# Mutating a minibinder against an ELMO2-like protein

The binder covers a surface of engulfment and cell motility protein 2-like (ELMO2-like) where aromatic and aliphatic side chains lie beside loops with exposed backbone groups. All structures and binding effects here are predictions, since none of these binders has been made or tested.

Target sequence: MPPPPPPPDIVKVAVEWPGANAQLLEFDQKRPLVSIIKEVCDGWSLPNPEYYTLRYADGAQLYITEQTRGDIKNGTILQLAVSPVGLG

Starting binder, 89 residues: SNMSRKEVRKESKKLMKKAIKIYLKAGVVDERIAKVLQRALDDPLFGKGVDKNEKMIRKALAQKDKNKIPPQLFSILLPIAAEIKKANQ

Computed backbone of the complex, before any changes:
């Protein structure tokens, strides 16, 4: 019996920002979160990715962390938000 | 374009005041950040940032749907808000 294939490291997500078209992007579980946040910011011409973080859209007040990122699946809808810590 | 620089600054400020309320309701910013962003709109650096990005801002302001919020305006505002917050610590 052959072993099951490894789970995909890459999932397709949508990222939202109010008043803008949502971005569809690949969420690679092996990329640093800061790199993914920069990609999202670049898509909306937002400099200073350090000011932002990702959270679940329409969900509880849960920010995506390195510990929780593994729960993200194909079709997950995220929101770019201003990081409370990022503004100091 | 028919809008003067002064009118572009004024329209940008109006739009961003609306946007901050929308962002707060959507959870993009919290109440503390929203307050600092409102103060940043009155900082002279906001108007200077609008002037510096005039072509892009004029294009964004010409959008038919006024509920569409140009990210460029928000991106001008955030560094100013960060400096205001830092100064209050």
């Amino acid at each position: 019996m052959p072993p099951p294939p490894p789970p995909p490291d890459i999932v397709k997500v949508a990222v939202e920002w109010p008043g803008a078209n949502a971005q569809l992007l690949e969420f690679d579980q092996k990329r640093p979160l800061v790199s993914i946040i920069k990609e999202v910011c670049d898509g909306w011409s937002l400099p200073n990715p350090e000011y932002y973080t990702l959270r679940y859209a329409d969900g509880a007040q849960l920010y995506i962390t390195e510990q929780t990122r593994g729960d993200i699946k194909n079709g997950t809808i995220l929101q770019l938000a201003v990081s409370p810590v990022g503004l100091g | 374009s028919n809008m003067s620089r002064k009118e572009v600054r004024k329209e940008s400020k109006k739009l961003m005041k609306k946007a901050i309320k929308i962002y707060l309701k959507a959870g993009v910013v919290d109440e503390r950040i929203a307050k600092v962003l409102q103060r940043a709109l009155d900082d002279p650096l906001f108007g200077k940032g609008v002037d510096k990005n005039e072509k892009m801002i004029r294009k964004a302001l010409a959008q038919k749907d006024k509920n569409k919020i140009p990210p460029q305006l928000f991106s001008i505002l955030l560094p100013i808000a960060a400096e205001i917050k830092k100064a209050n610590q």

Each mutant is compared with the parent, the best design so far. Mutated residues belong to the binder, and the partners they contact belong to the target.

## I33Q

What happens when Ile33, which rests on target Val82 and Leu87 from helix 2, becomes glutamine?

Predicted binding is about the same, so the parent stays. Gln33 keeps both contacts and hydrogen-bonds to the Ser83 backbone, which may offset its lower hydrophobicity.

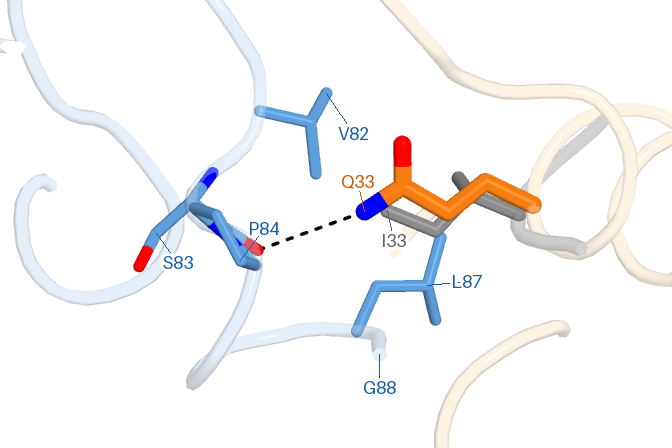
I33Q beside target Val82, Ser83 and Leu87, with the old side chain gray, the new one orange and target residues blue. Only one of the repeated predictions is pictured each time, with dashes for its possible hydrogen bonds; the discussion ignores those that don't recur across predictions.

## D30I + I33A + K68R + A82Y

Loop residue Asp30 grazes Pro84, Ile33 touches target Val82 and Leu87, and in helix 4 Lys68 hydrogen-bonds to Asn21 while Ala82 meets Tyr51. How does replacing all four turn out?

Predicted binding is much weaker, with no reliable placement of the binder. Lost packing at 33 or crowding at 82 could contribute, but neither is isolated.

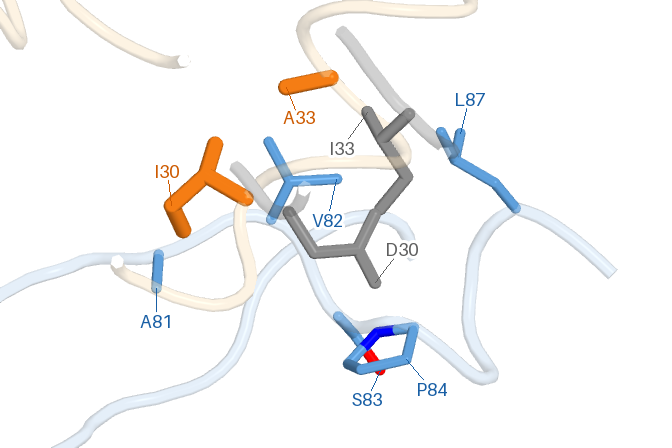
I33A and D30I, laid onto the parent's pose, near target Val82, Pro84 and Leu87.

## I22L

Ile22 in helix 1 only brushes Pro18. What does its isomer leucine do?

It leaves predicted binding essentially unchanged and is not kept. Leu22 settles against Pro18, but binder Ala26 loses its backbone hydrogen bond to Gln79, perhaps an even trade.

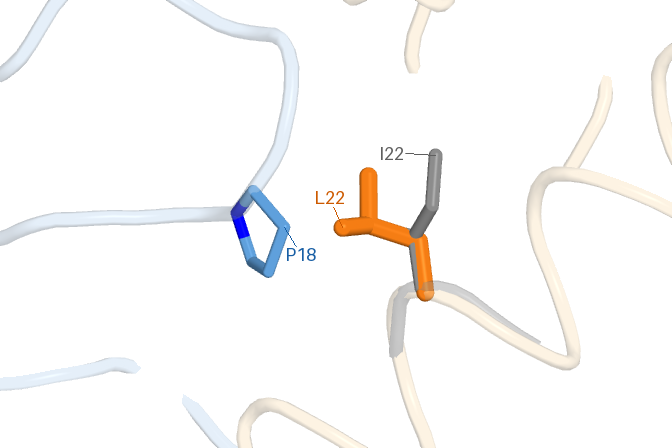
I22L next to target Pro18.

## V28I + P71Y + S75G + P79R

Loop residue Val28 touches Trp17, Pro18 and Gln79 and pairs its backbone with target Val82. Along helix 4, Pro71 meets Trp44 and Leu46, Ser75 meets Leu46 and Pro47, and Pro79 meets Tyr51. What comes of changing them together?

Predicted binding falls sharply, and the complex cannot be modelled with confidence. Two bulky side chains and a flexible glycine may disrupt helix 4, though no single mutation can be blamed.

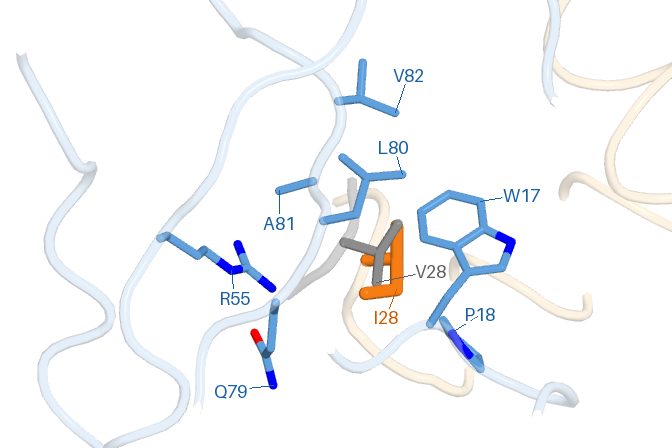
V28I among target Trp17, Pro18, Gln79 and Val82.

## A82V

Binder Ala82 lies against Tyr51. What is the effect of two more methyl groups?

Predicted binding is much stronger, and this mutant becomes the parent. The valine touches both Tyr51 and Leu87, probably filling hydrophobic space that alanine leaves open. Contacts shift elsewhere too, including a new hydrogen bond from binder Arg32 to the Gly86 backbone.

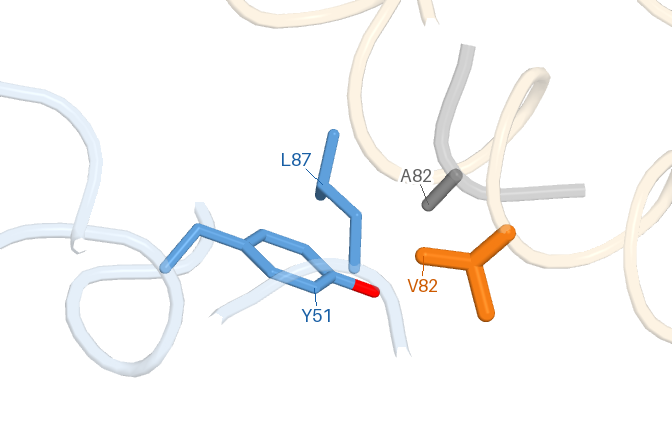
A82V with target Tyr51 and Leu87.

## A26G

Ala26 in helix 1 rests on Pro18, and its backbone hydrogen-bonds to Gln79. How does glycine compare?

The mutant has much weaker predicted binding and is dropped. Gly26 gives up both contacts for a backbone hydrogen bond to Gln61, while binder Asp30 leaves Pro84 and binder Val36 leaves Leu87. These shifts may matter in this parent, but do not clearly explain so large a drop.

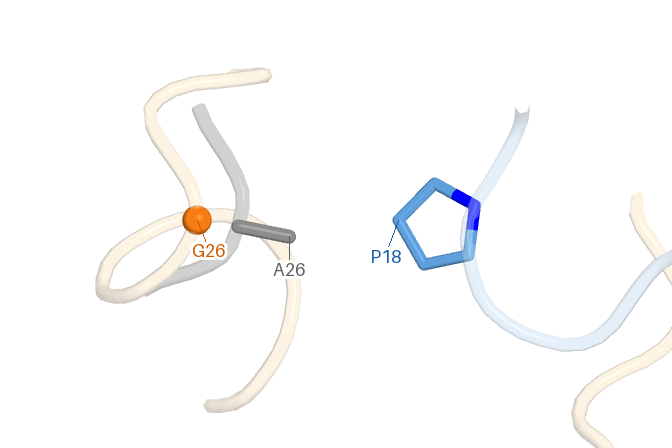
A26G next to target Pro18.

## R32F

From helix 2, Arg32 hydrogen-bonds to the backbone of Pro84 and Gly86. What if it becomes phenylalanine?

Predicted binding weakens greatly. Phe32 finds no lasting partner, and binder Val36 and Leu37 lose contact with Leu87. A phenyl ring cannot donate hydrogen bonds to backbone carbonyls, so this target loop probably loses a tether.

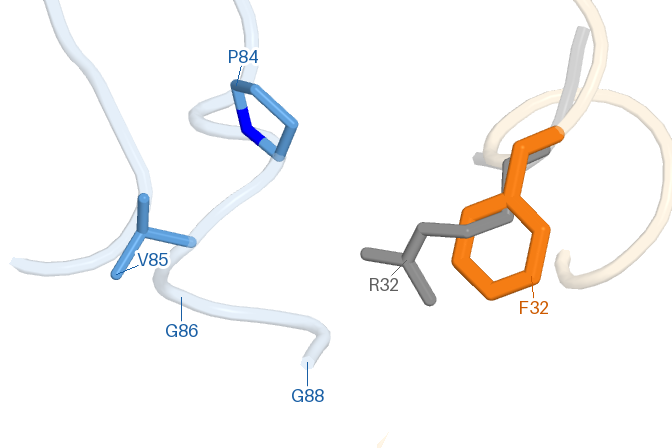
R32F beside target Pro84, Gly86 and Gly88.

## V82F

Binder Val82 contacts Tyr51 and Leu87. How does an aromatic ring fare there?

Much weaker binding is predicted. Phe82 keeps both partners and adds Gly86, but binder Arg32 loses its bond to Pro84 and binder Ala26 leaves Pro18. The ring probably needs more room than the site offers, displacing other contacts.

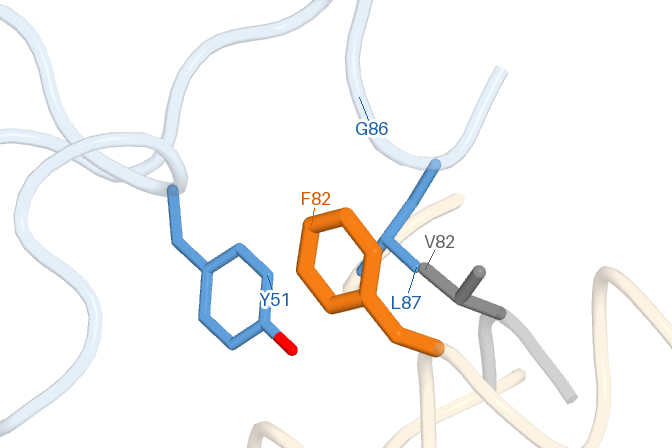
V82F with target Tyr51, Gly86 and Leu87.

## V82I

And isoleucine, one carbon larger than the binder's valine between Tyr51 and Leu87?

Predicted binding is weaker, though less severely than with phenylalanine. Ile82 touches Asn48 and Tyr51 but no longer Leu87. The site seems to select closely for size, so valine stays.

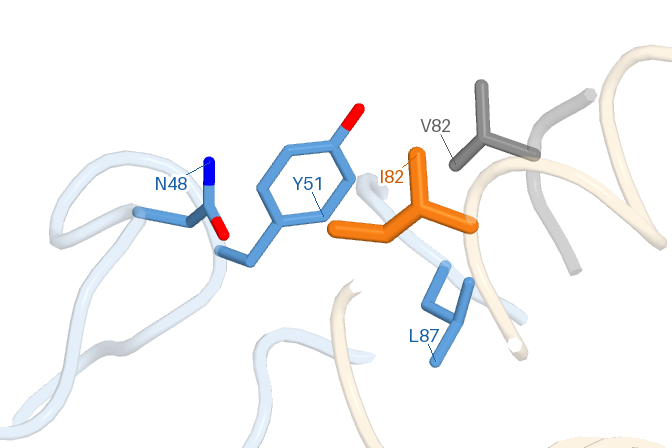
V82I with target Asn48, Tyr51 and Leu87.

## I33L + Q72I + L78F + K85R

Ile33 touches target Val82, Pro84 and Leu87. In helix 4, Gln72 meets Ser45, Leu78 nestles among target Tyr51, Tyr52 and Val82, and Lys85 hydrogen-bonds to the Gly88 backbone. What do these four substitutions do?

They make predicted binding much weaker and leave the binder's position uncertain. Phenylalanine may overfill the space at 78, although the other mutations could also be responsible.

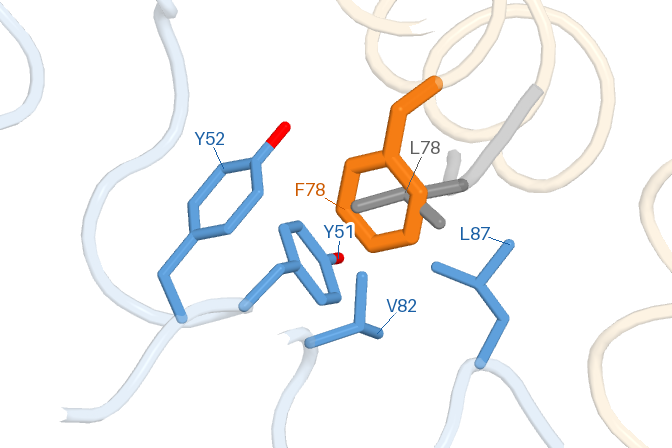
L78F among target Tyr51, Tyr52, Val82 and Leu87.

## S12T + A26G + I33Q + P71M

Ser12 in helix 1 has no regular partner, Ala26 contacts Pro18 and Gln79, Ile33 touches target Val82, Pro84 and Leu87, and Pro71 now meets Trp17. How does this combination perform?

Predicted binding is stronger, and all four mutations pass into the new parent. Met71 spans Trp17, Trp44 and Leu46, and Gln33 hydrogen-bonds to the Ser83 backbone. Thr12 stays off the target, while Gly26 only skims its former partners.

Flexible, nonpolar methionine plausibly suits that aromatic patch, but its contribution is not isolated. A26G alone weakens predicted binding, so its cost is either outweighed here or dependent on context.

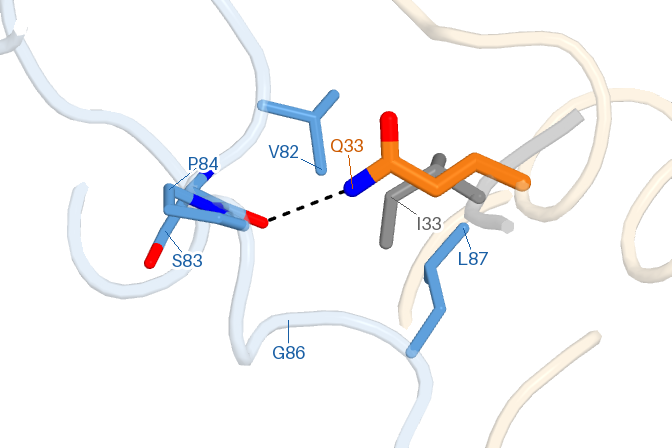
I33Q beside target Val82, Ser83 and Leu87.

## Y23R + M71E + S75K + L78M

Tyr23 in helix 1 hydrogen-bonds to Trp17 and lies against it and Pro18. Met71 covers Trp17, Trp44 and Leu46, Ser75 contacts Pro47, Asn48 and Tyr52, and Leu78 touches target Tyr51, Tyr52, Val82 and Leu87. What follows from three charges and a methionine?

Predicted binding is far weaker, and no dependable complex emerges. Burying charges against this largely nonpolar surface is probably costly, though the individual effects are unknown.

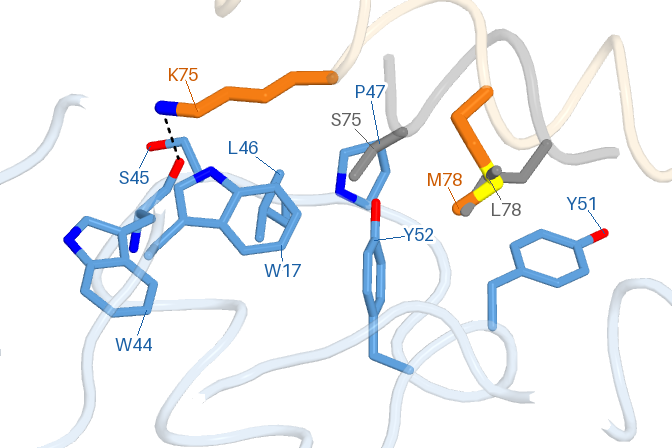
L78M and S75K near target Leu46, Pro47, Tyr51 and Tyr52.

## V29H

Loop residue Val29 leans on target Val82. What does histidine do in its place?

It weakens predicted binding. His29 makes only glancing contact with Arg55 and Gln61, while binder Gly27 loses its bond to Arg55 and binder Val28 leaves Trp17. The larger, more polar ring appears to unsettle the loop.

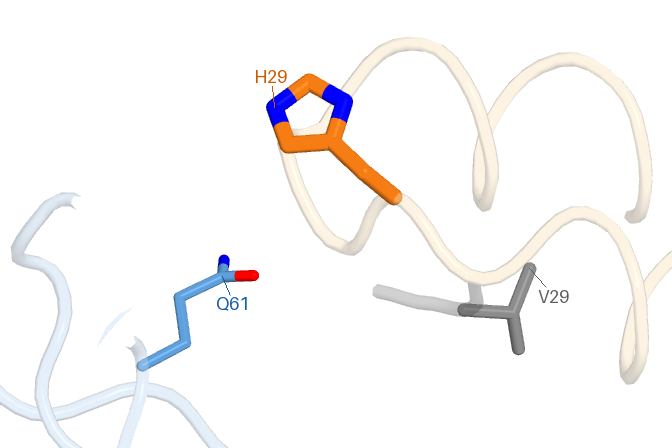
V29H near target Gln61, with the old binder laid onto the new pose.

## R32N + Q33L + F74D + P79K

Arg32 hydrogen-bonds to the backbone of Gly86 and Gly88, and Gln33 to that of Ser83. In helix 4, Phe74 touches target Trp17 and Val82, and Pro79 touches Asn48 and Tyr51. What happens when all four change?

Predicted binding drops steeply, without a trustworthy model of the complex. Lost hydrogen bonds and a carboxylate facing hydrophobic residues are plausible causes that this mutant cannot separate.

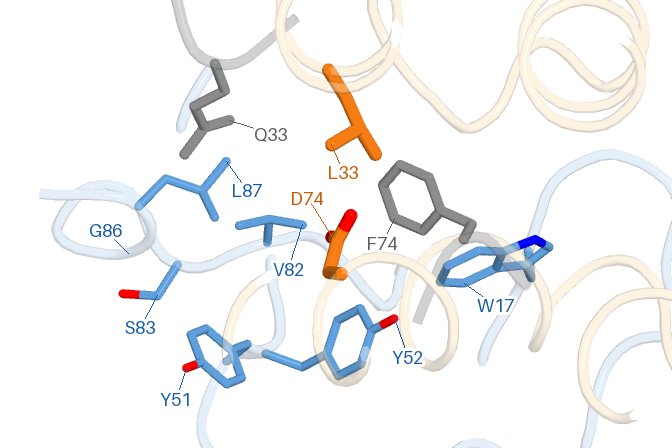
Q33L and F74D, laid onto the parent's pose, near target Trp17, Val82 and Ser83.

## D65S

Asp65 sits in a loop with no persistent target contact. What does serine change?

Predicted binding becomes much weaker, and the binder cannot be placed reliably. Interface contacts do not explain this. The aspartate may support the binder's own fold ahead of helix 4.

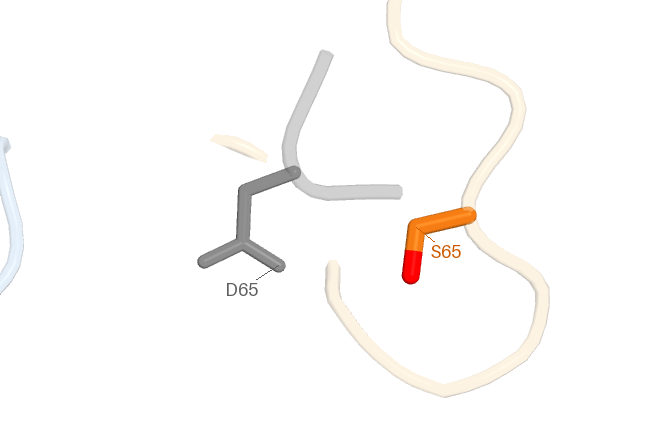
D65S laid onto the parent's pose, with no target residue close enough to draw.

## G27F

Loop residue Gly27 hydrogen-bonds to Arg55 through its backbone. How does adding a ring affect things?

Predicted binding holds about level, and the parent is retained. Phe27 keeps the bond, which needs no side chain, and rests on Gln61. That polar partner may offer the ring little benefit.

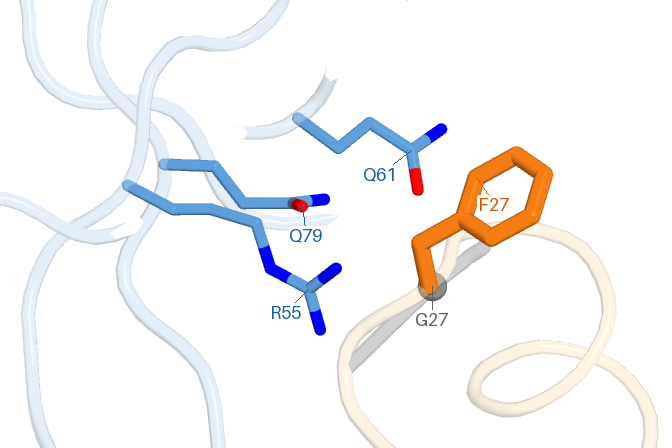
G27F with target Arg55, Gln61 and Gln79.

## L24K + R32K + K64G + L78I

Leu24 in helix 1 and Lys64 in a loop have no stable target partners. Arg32 bonds to Gly86 and Gly88, and Leu78 touches target Tyr51, Tyr52, Val82 and Leu87. Where do these four mutations lead?

The result is weaker predicted binding. Lys32 merely brushes Gly88, Ile78 retains only Tyr51, and positions 24 and 64 remain off the target. Both conservative swaps shed contacts, suggesting that shape matters as well as chemical class, though neither is tested alone.

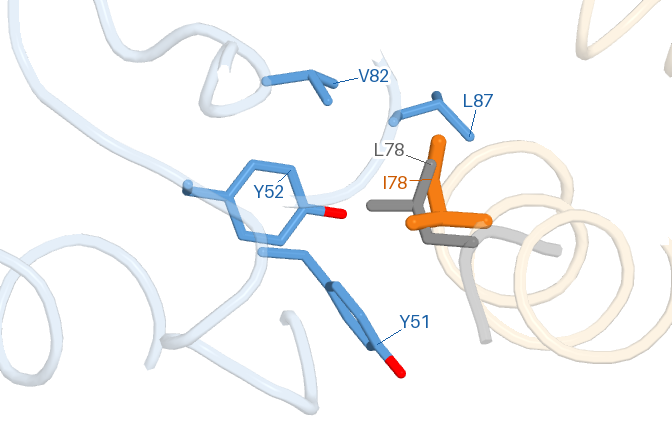
L78I among target Tyr51, Tyr52, Val82 and Leu87.

## F74V

Phe74 lies against target Trp17 and Val82. How does the smaller valine compare?

Predicted binding is weaker. Val74 holds no consistent target contact, and binder Arg32 loses its bond to Gly86. Valine is hydrophobic but probably too short to reach the ring's partners.

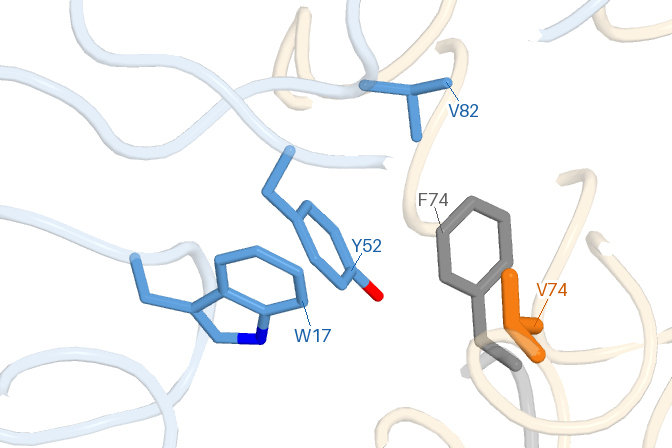
F74V with target Trp17, Tyr52 and Val82.

## What does this target want from a binder?

The best design carries A82V and S12T + A26G + I33Q + P71M. Its predicted binding is much stronger than the starting binder's, and its interface is modelled with confidence.

Final sequence: SNMSRKEVRKETKKLMKKAIKIYLKGGVVDERQAKVLQRALDDPLFGKGVDKNEKMIRKALAQKDKNKIPMQLFSILLPIAVEIKKANQ

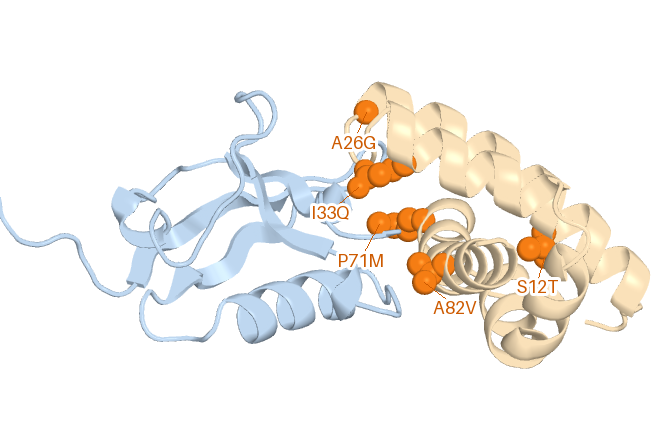
The final complex, with the target pale blue, the binder pale orange and side chains that differ from the start as orange spheres.

The predictions favor closely fitted hydrophobic side chains along binder helix 4. Position 82 does best with valine between target Tyr51 and Leu87, ahead of alanine, isoleucine and phenylalanine. Position 74 prefers a large ring to valine against target Trp17 and Val82. Binder Met71 and Leu78 extend this packing, although their evidence comes from combined mutations.

Binder Tyr23 and Val28 cover target Trp17 and Pro18, and position 29 favors valine over histidine against target Val82. The target's backbone from Ser83 to Gly88 takes hydrogen bonds from binder Arg32, Gln33 and Lys85, with arginine strongly favored over phenylalanine at 32. Positions 22, 27 and 33 each tolerate an alternative.

The predictions argue against overfilling position 82, shrinking position 74, removing the donor at 32 and, less certainly, putting charges on the hydrophobic face. Binder Asp65 is also worth keeping, even though it has no persistent contact with the target.